A tryptophan sits among the helices of this site on a DUF458 domain-containing protein, with a tyrosine and a row of glutamates nearby. The binder is a 92-residue helical miniprotein. All structures and outcomes here are computed, and none is measured.

Target: MNFISPTAGKVTMDQVTQLIERYTEEDPKGKYRIVIGTDSQTSRKATQFVTAIIIHRVGKGARIFYRKVKHKPIHELRHRIYKETEMSLELMELLKEEGFSALLEKWPIEIHLDVGKQGETRKVIQEVVGWVTSVGYIARIKPDSYGASSVADRYTKSIS

Starting binder: MSPIERLYENIKSVILRNVKEKNQLIVLYNLSFFIKILDRRKGESKEALLELGEEELRNIARFSEKVNGMSKEDAEKMYEEMMEPHIEYLKQ

Modelled complex:
Amino acid sequence: MNFISPTAGKVTMDQVTQLIERYTEEDPKGKYRIVIGTDSQTSRKATQFVTAIIIHRVGKGARIFYRKVKHKPIHELRHRIYKETEMSLELMELLKEEGFSALLEKWPIEIHLDVGKQGETRKVIQEVVGWVTSVGYIARIKPDSYGASSVADRYTKSIS
Amino acid sequence: MSPIERLYENIKSVILRNVKEKNQLIVLYNLSFFIKILDRRKGESKEALLELGEEELRNIARFSEKVNGMSKEDAEKMYEEMMEPHIEYLKQ
């Protein structure tokens, strides 16, 4: 599984772990948190999912690693939200298996869900927050959550 | 049918019996998540995979208790029913 880093290009999951460690070592006195989130957009031909790993230096800046996956169209909002949640949880588990656990012990980590503004029912929001917390992770929803595709676009376009 | 596919179908049948139709889809996503983890970690010891199942199937049962509004007794029964095929899967 590969990601795009706006500063490092195409990277493996192992390299993501190393780059995050390097970033936190640049300011060892800094406070960091790690965010994993997935959002999606659906067109006639496809649903594009964007999953991001964000290492946020509180009060300073961030590094982002993202991947884009095309899926056949998913038009029902509920199914998209469940799939987004599944993809974030799968990535979190895979990161733990790949040695990311040392970073988890050092820095808080959150699953950000692209829900909580409009169109989503209270039931669906409660379901996905409940699911994330039931497997042992902290969930954030809007307005406190990052939008994975928005963060990816911002960092891709703003890098000079 | 592979052993992991048989496990999926057996646990799915427990979900379909115990969870109201309107709530089944999200619980089946929970099951799919567990099956993916289990299959990826299949090279680990039977003890580790048993502990994984005890943790994740209990999470599914507790989640189902909340989302489906079932009693704690019914959630515990559901957990035990899901554990049966998991234990059988580990015997292979």

Binder helix 2 runs across the target's Tyr82 and Trp131 and along its acidic row of Glu86, Glu90, Glu93 and Glu97. Each round makes a change to the parent, the best binder so far.

The first round is F33L, in helix 2, where Phe33 rests against the target's Leu89, Glu90, Glu93 and Trp131. Next to the parent, the variant is predicted to bind far worse. No reliable pose emerges, so the contacts cannot explain why leucine falls short in this sequence.

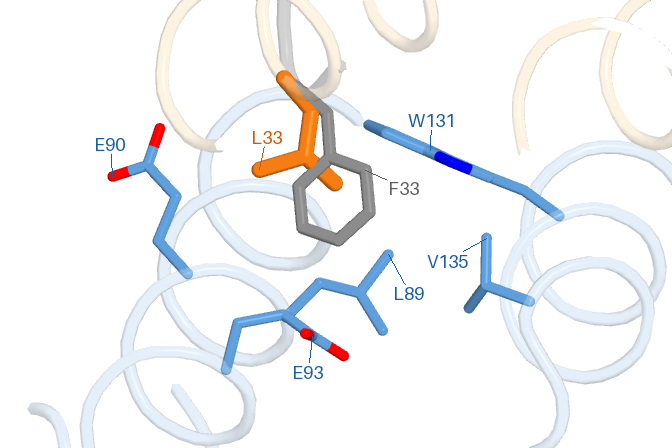
F33L on the parent's pose, with the old side chain gray, the new one orange, and target residues including Leu89 and Trp131 blue. Each close-up shows one of several predicted models, with close polar atoms joined by dashes; the discussion ignores those that don't recur across predictions.

F63A trims a helix 3 ring that covers the target's Gly130 and Trp131. The variant shows essentially unchanged predicted binding and is not kept. Ala63 makes no lasting contact, while binder Tyr29 picks up target His79. The ring appears dispensable.

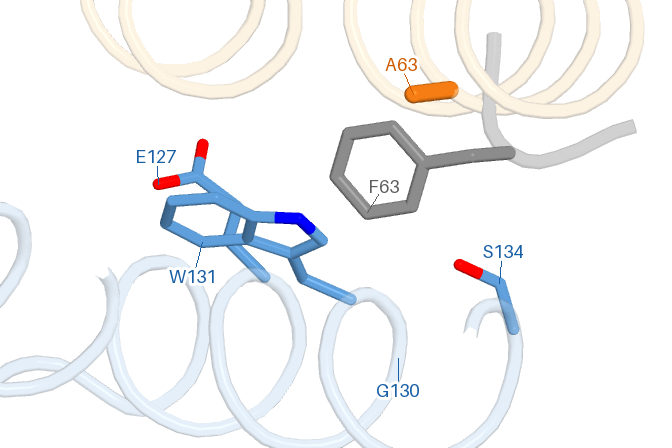
F63A beside target Gly130 and Trp131.

Y29Q replaces a helix 2 tyrosine lying against the target's Tyr82, Lys83, Glu86 and Trp131. Bottom line: much poorer predicted binding. Gln29 keeps only the aromatic partners, and binder Ser32 loses its hydrogen bond to target Glu86. The broad ring probably fills space that glutamine cannot.

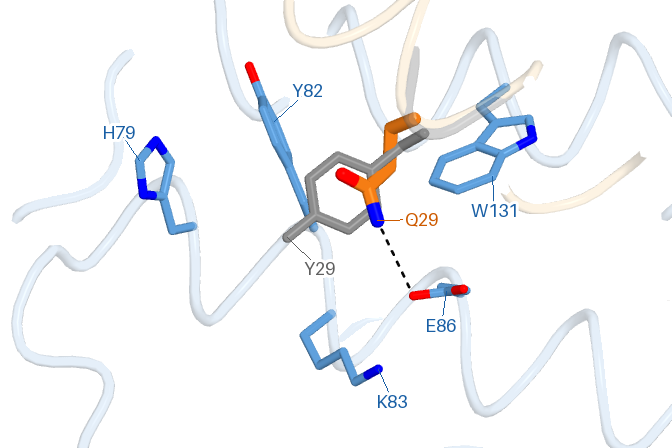
Y29Q among target Tyr82, Lys83, Glu86 and Trp131.

I37E alters a helix 2 isoleucine that touches target Glu93. Compared with the parent, the variant is expected to bind far worse. It cannot be placed with confidence, plausibly because the acidic row repels the new carboxylate.

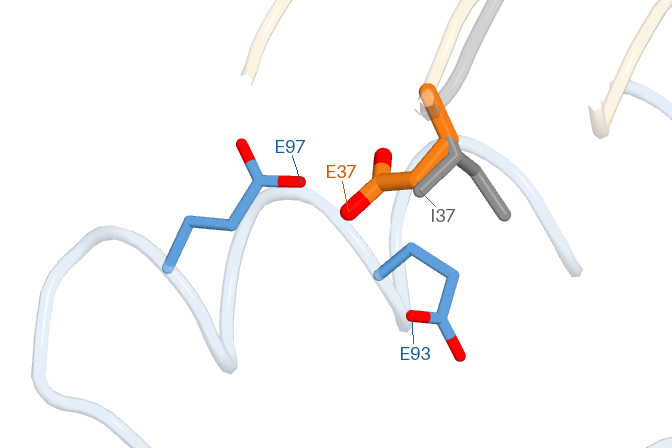
I37E on the parent's pose, near target Glu93 and Glu97.

F63D puts aspartate where the binder's ring meets target Gly130 and Trp131. Modelled binding is sharply reduced, with no dependable pose. Since alanine is tolerated, the likely cost is a charge stripped of water against a nonpolar patch.

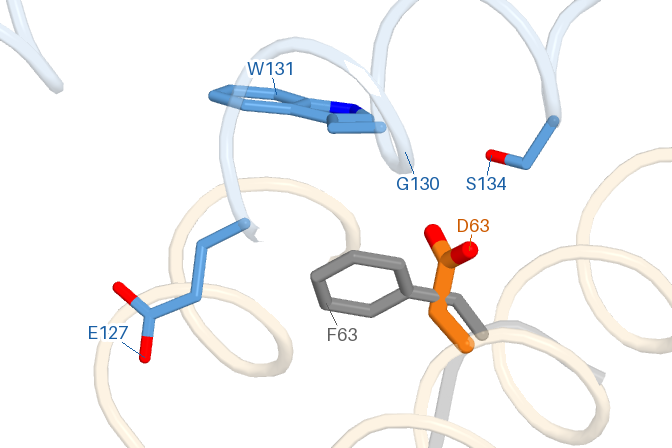
F63D on the parent's pose, near target Glu127, Gly130 and Trp131.

R40L exchanges a helix 2 arginine that leans on target Leu94 and forms a salt bridge with Glu97. The verdict is far poorer predicted binding. The binder adopts a different pose, with Leu40 against target Arg78 and Tyr82, suggesting that the salt bridge helps position the helix.

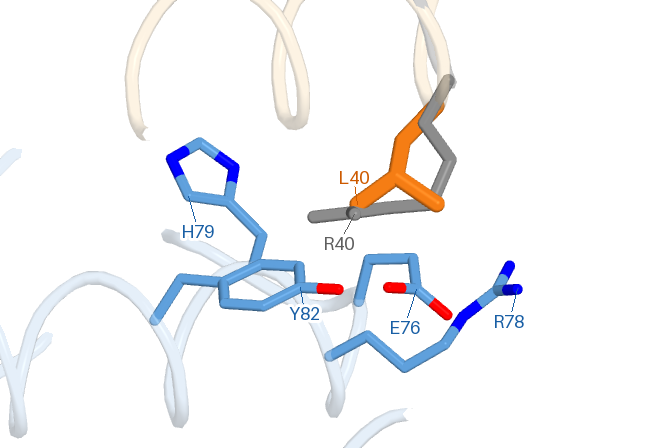
R40L with the parent laid onto the new pose, near target Arg78 and Tyr82.

N59D changes a helix 3 asparagine that only grazes the target's Ser134 and Val135. Against the parent, the variant is computed to bind far worse, and its pose is uncertain. Such slight contacts do not explain this, though added negative charge may suit an acidic site poorly.

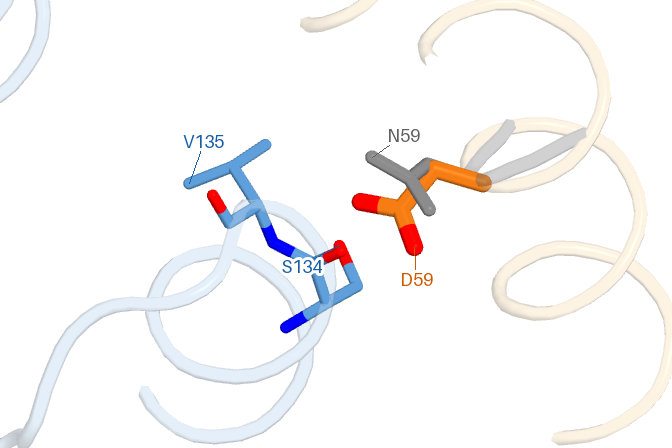
N59D on the parent's pose, beside target Ser134 and Val135.

N23W replaces a helix 2 asparagine that hydrogen-bonds to target Lys123. The variant shows greatly reduced predicted binding. Trp23 lies against target Glu127 instead, and binder Phe33 loses touch with target Trp131. The bulky ring may both forfeit the bond and nudge the helix.

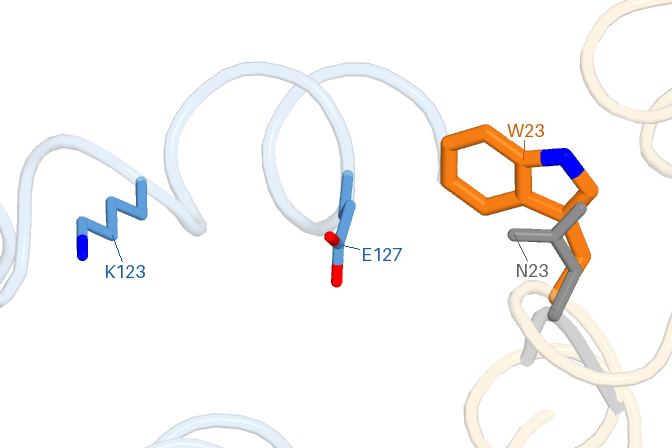
N23W with target Lys123 and Glu127.

R41L swaps a helix 2 arginine resting on target Glu97. The result is much poorer modelled binding, without a settled pose. Although Arg41 forms no salt bridge, its charge probably complements the acidic surface.

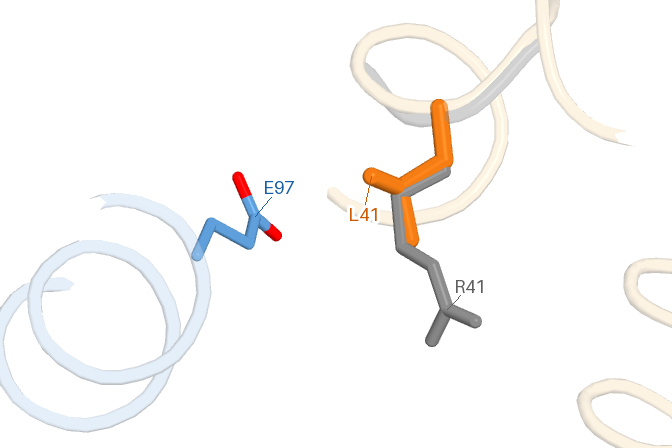
R41L on the parent's pose, beside target Glu97.

N68L changes a helix 3 asparagine with no consistent target contact. Next to the parent, the variant is predicted to bind better, and N68L is carried forward. Leu68 merely brushes target Glu127, which hardly explains the gain. Leucine favors helices more than asparagine does, so it may steady the binder itself.

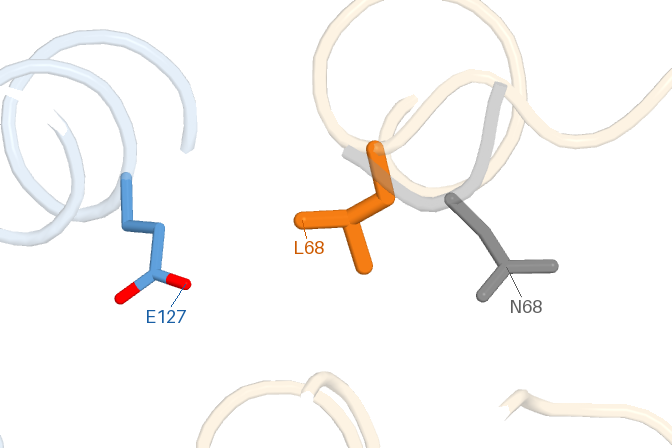
N68L near target Glu127.

R40F replaces an arginine that, in the new parent, pairs with target Glu90 and Glu97 and touches Leu94. Predicted binding drops steeply, and no convincing pose is found. An aromatic ring offers packing surface but presumably cannot stand in for the salt bridges.

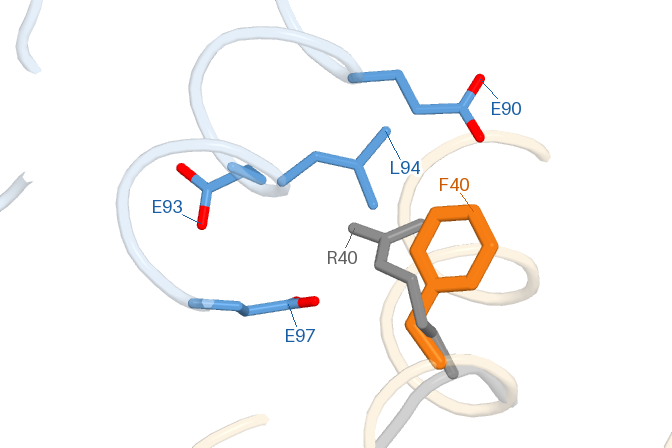
R40F on the parent's pose, near target Glu90, Leu94 and Glu97.

K36E reverses the charge of a helix 2 lysine that forms salt bridges with target Glu86 and Glu90 but also sits near target Lys83. Bottom line: far poorer predicted binding, with no reliable placement. Repulsion from the glutamates probably outweighs any attraction to Lys83.

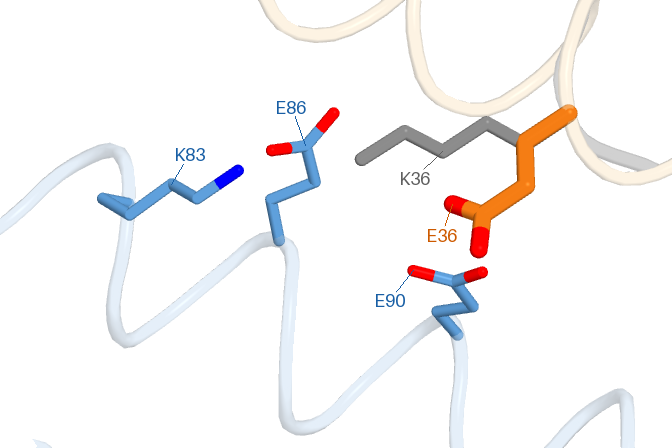
K36E on the parent's pose, among target Lys83, Glu86 and Glu90.

F33L now comes on the parent carrying N68L, where Phe33 still meets target Leu89, Glu90, Glu93 and Trp131. Relative to that parent, the variant is expected to bind better, and the change is kept. Leu33 trades target Glu93 for Glu86 and retains the other partners. Binder Lys36 loses its salt bridge to target Glu90, and binder Phe63 its contact with target Glu127. Only N68L separates this from the first round, so leucine's fit seems to depend on it, for reasons the contacts do not reveal.

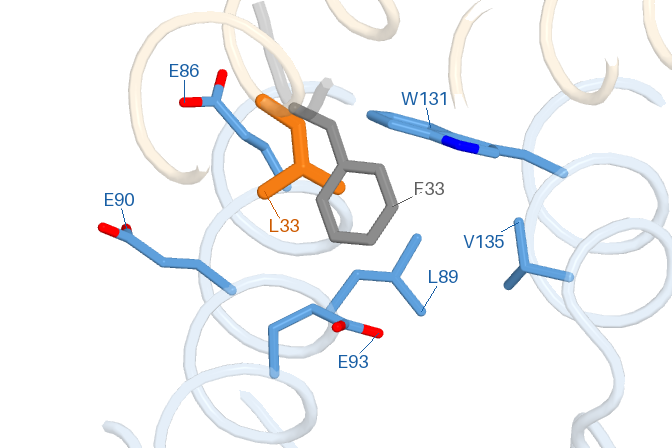
F33L among target Glu86, Leu89, Glu90, Glu93 and Trp131.

N30Q lengthens a helix 2 asparagine that both touches and hydrogen-bonds to target Trp131. The variant shows about the same predicted binding, and the parent stays. Gln30 keeps the packing without the bond. Binder Phe63 regains target Glu127, while binder Ser32 loses its bond to target Glu86, so small gains and losses may cancel.

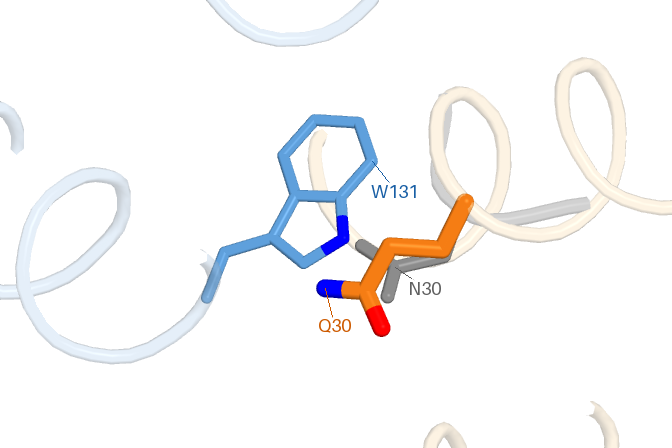
N30Q against target Trp131.

R40H puts histidine in place of the arginine that bridges target Glu90 and Glu97 and lies on Leu94. The outcome is much poorer computed binding. His40 touches Leu94 and hydrogen-bonds to Glu97, but the salt bridges are gone. Histidine is shorter and mostly neutral, so, as with leucine and phenylalanine, charge and reach are the likely deficits.

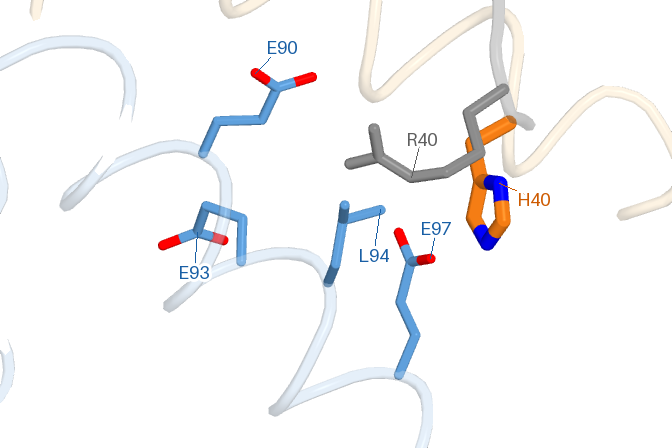
R40H with target Glu90, Leu94 and Glu97.

L33N puts an amide where the binder's leucine contacts target Glu86, Leu89, Glu90 and Trp131. Beside the parent, the variant is predicted to bind far worse and lacks a trustworthy pose. Asparagine is close to leucine in size, which points to a need for nonpolar surface here.

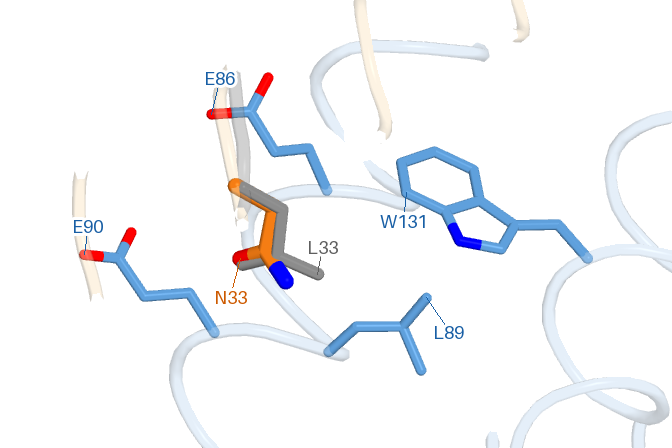
L33N on the parent's pose, among target Glu86, Leu89, Glu90 and Trp131.

N30I gives a branched hydrocarbon to the binder position that hydrogen-bonds to target Trp131. Modelled binding is roughly unchanged, and the change is not kept. Ile30 still rests on the tryptophan, with the same shifts at binder Phe63 and Ser32 as in N30Q. Packing appears to be enough.

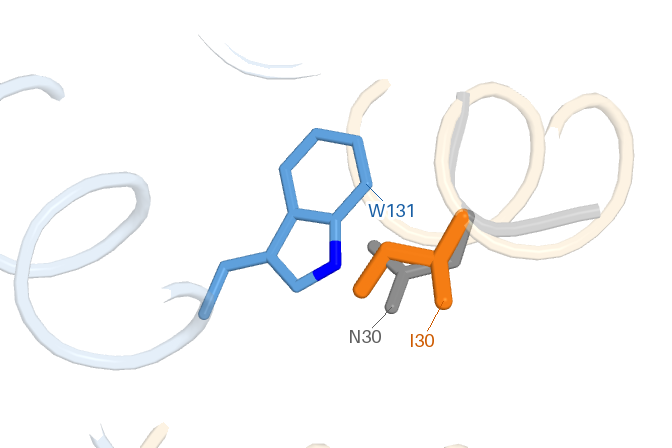
N30I against target Trp131.

R41E reverses the charge of the binder arginine lying on target Glu97. Bottom line: far poorer predicted binding. Glu41 sits close to that like charge, binder Ser32 loses its bond to target Glu86, and binder Leu33 parts from target Glu86 and Trp131. Together with R41L, this suggests that the positive charge matters, with repulsion here also disturbing the helix further along.

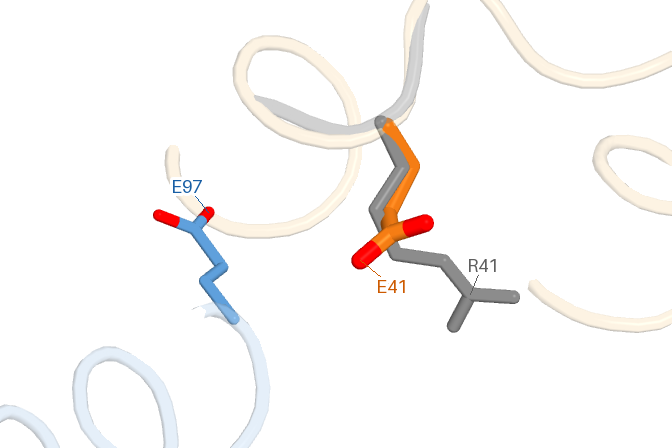
R41E with the parent laid onto the new pose, beside target Glu97.

The best design overall is F33L+N68L, which has a confidently modelled interface and is predicted to bind far better than the start.

Final binder: MSPIERLYENIKSVILRNVKEKNQLIVLYNLSLFIKILDRRKGESKEALLELGEEELRNIARFSEKVLGMSKEDAEKMYEEMMEPHIEYLKQ

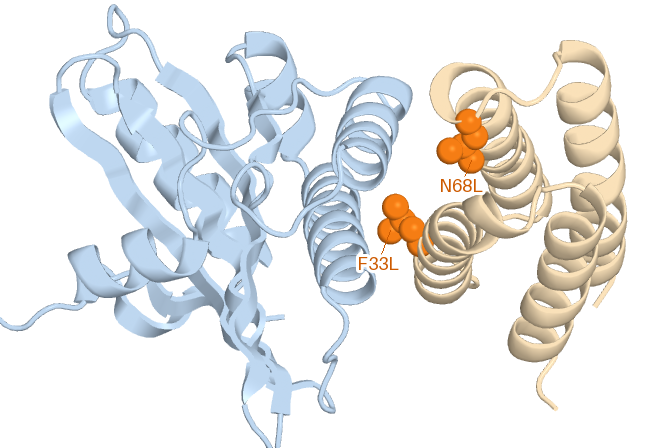
The final complex, with the target pale blue, the binder pale orange and the F33L+N68L side chains as orange spheres.

The predictions favor a binder whose helix 2 covers the target's aromatic patch and presents positive charge to its acidic row. Binder Leu25, Ile26 and Tyr29 pack around target Tyr82, the latter two also reaching Trp131, and position 29 prefers its ring to glutamine. Binder position 33 needs a nonpolar side chain, with leucine ahead of phenylalanine only when Leu68 is present. Facing the glutamates, the favored binder residues are Lys36, Arg40 and Arg41, alongside uncharged Ile37, while small, polar Asn23 suits target Lys123.

Binder position 30 tolerates glutamine or isoleucine, and position 63 tolerates alanine. The predictions argue against acidic side chains at binder positions 36, 37, 41, 59 and 63, neutral replacements for Arg40 or Arg41, a polar residue at 33, and a bulky ring at 23.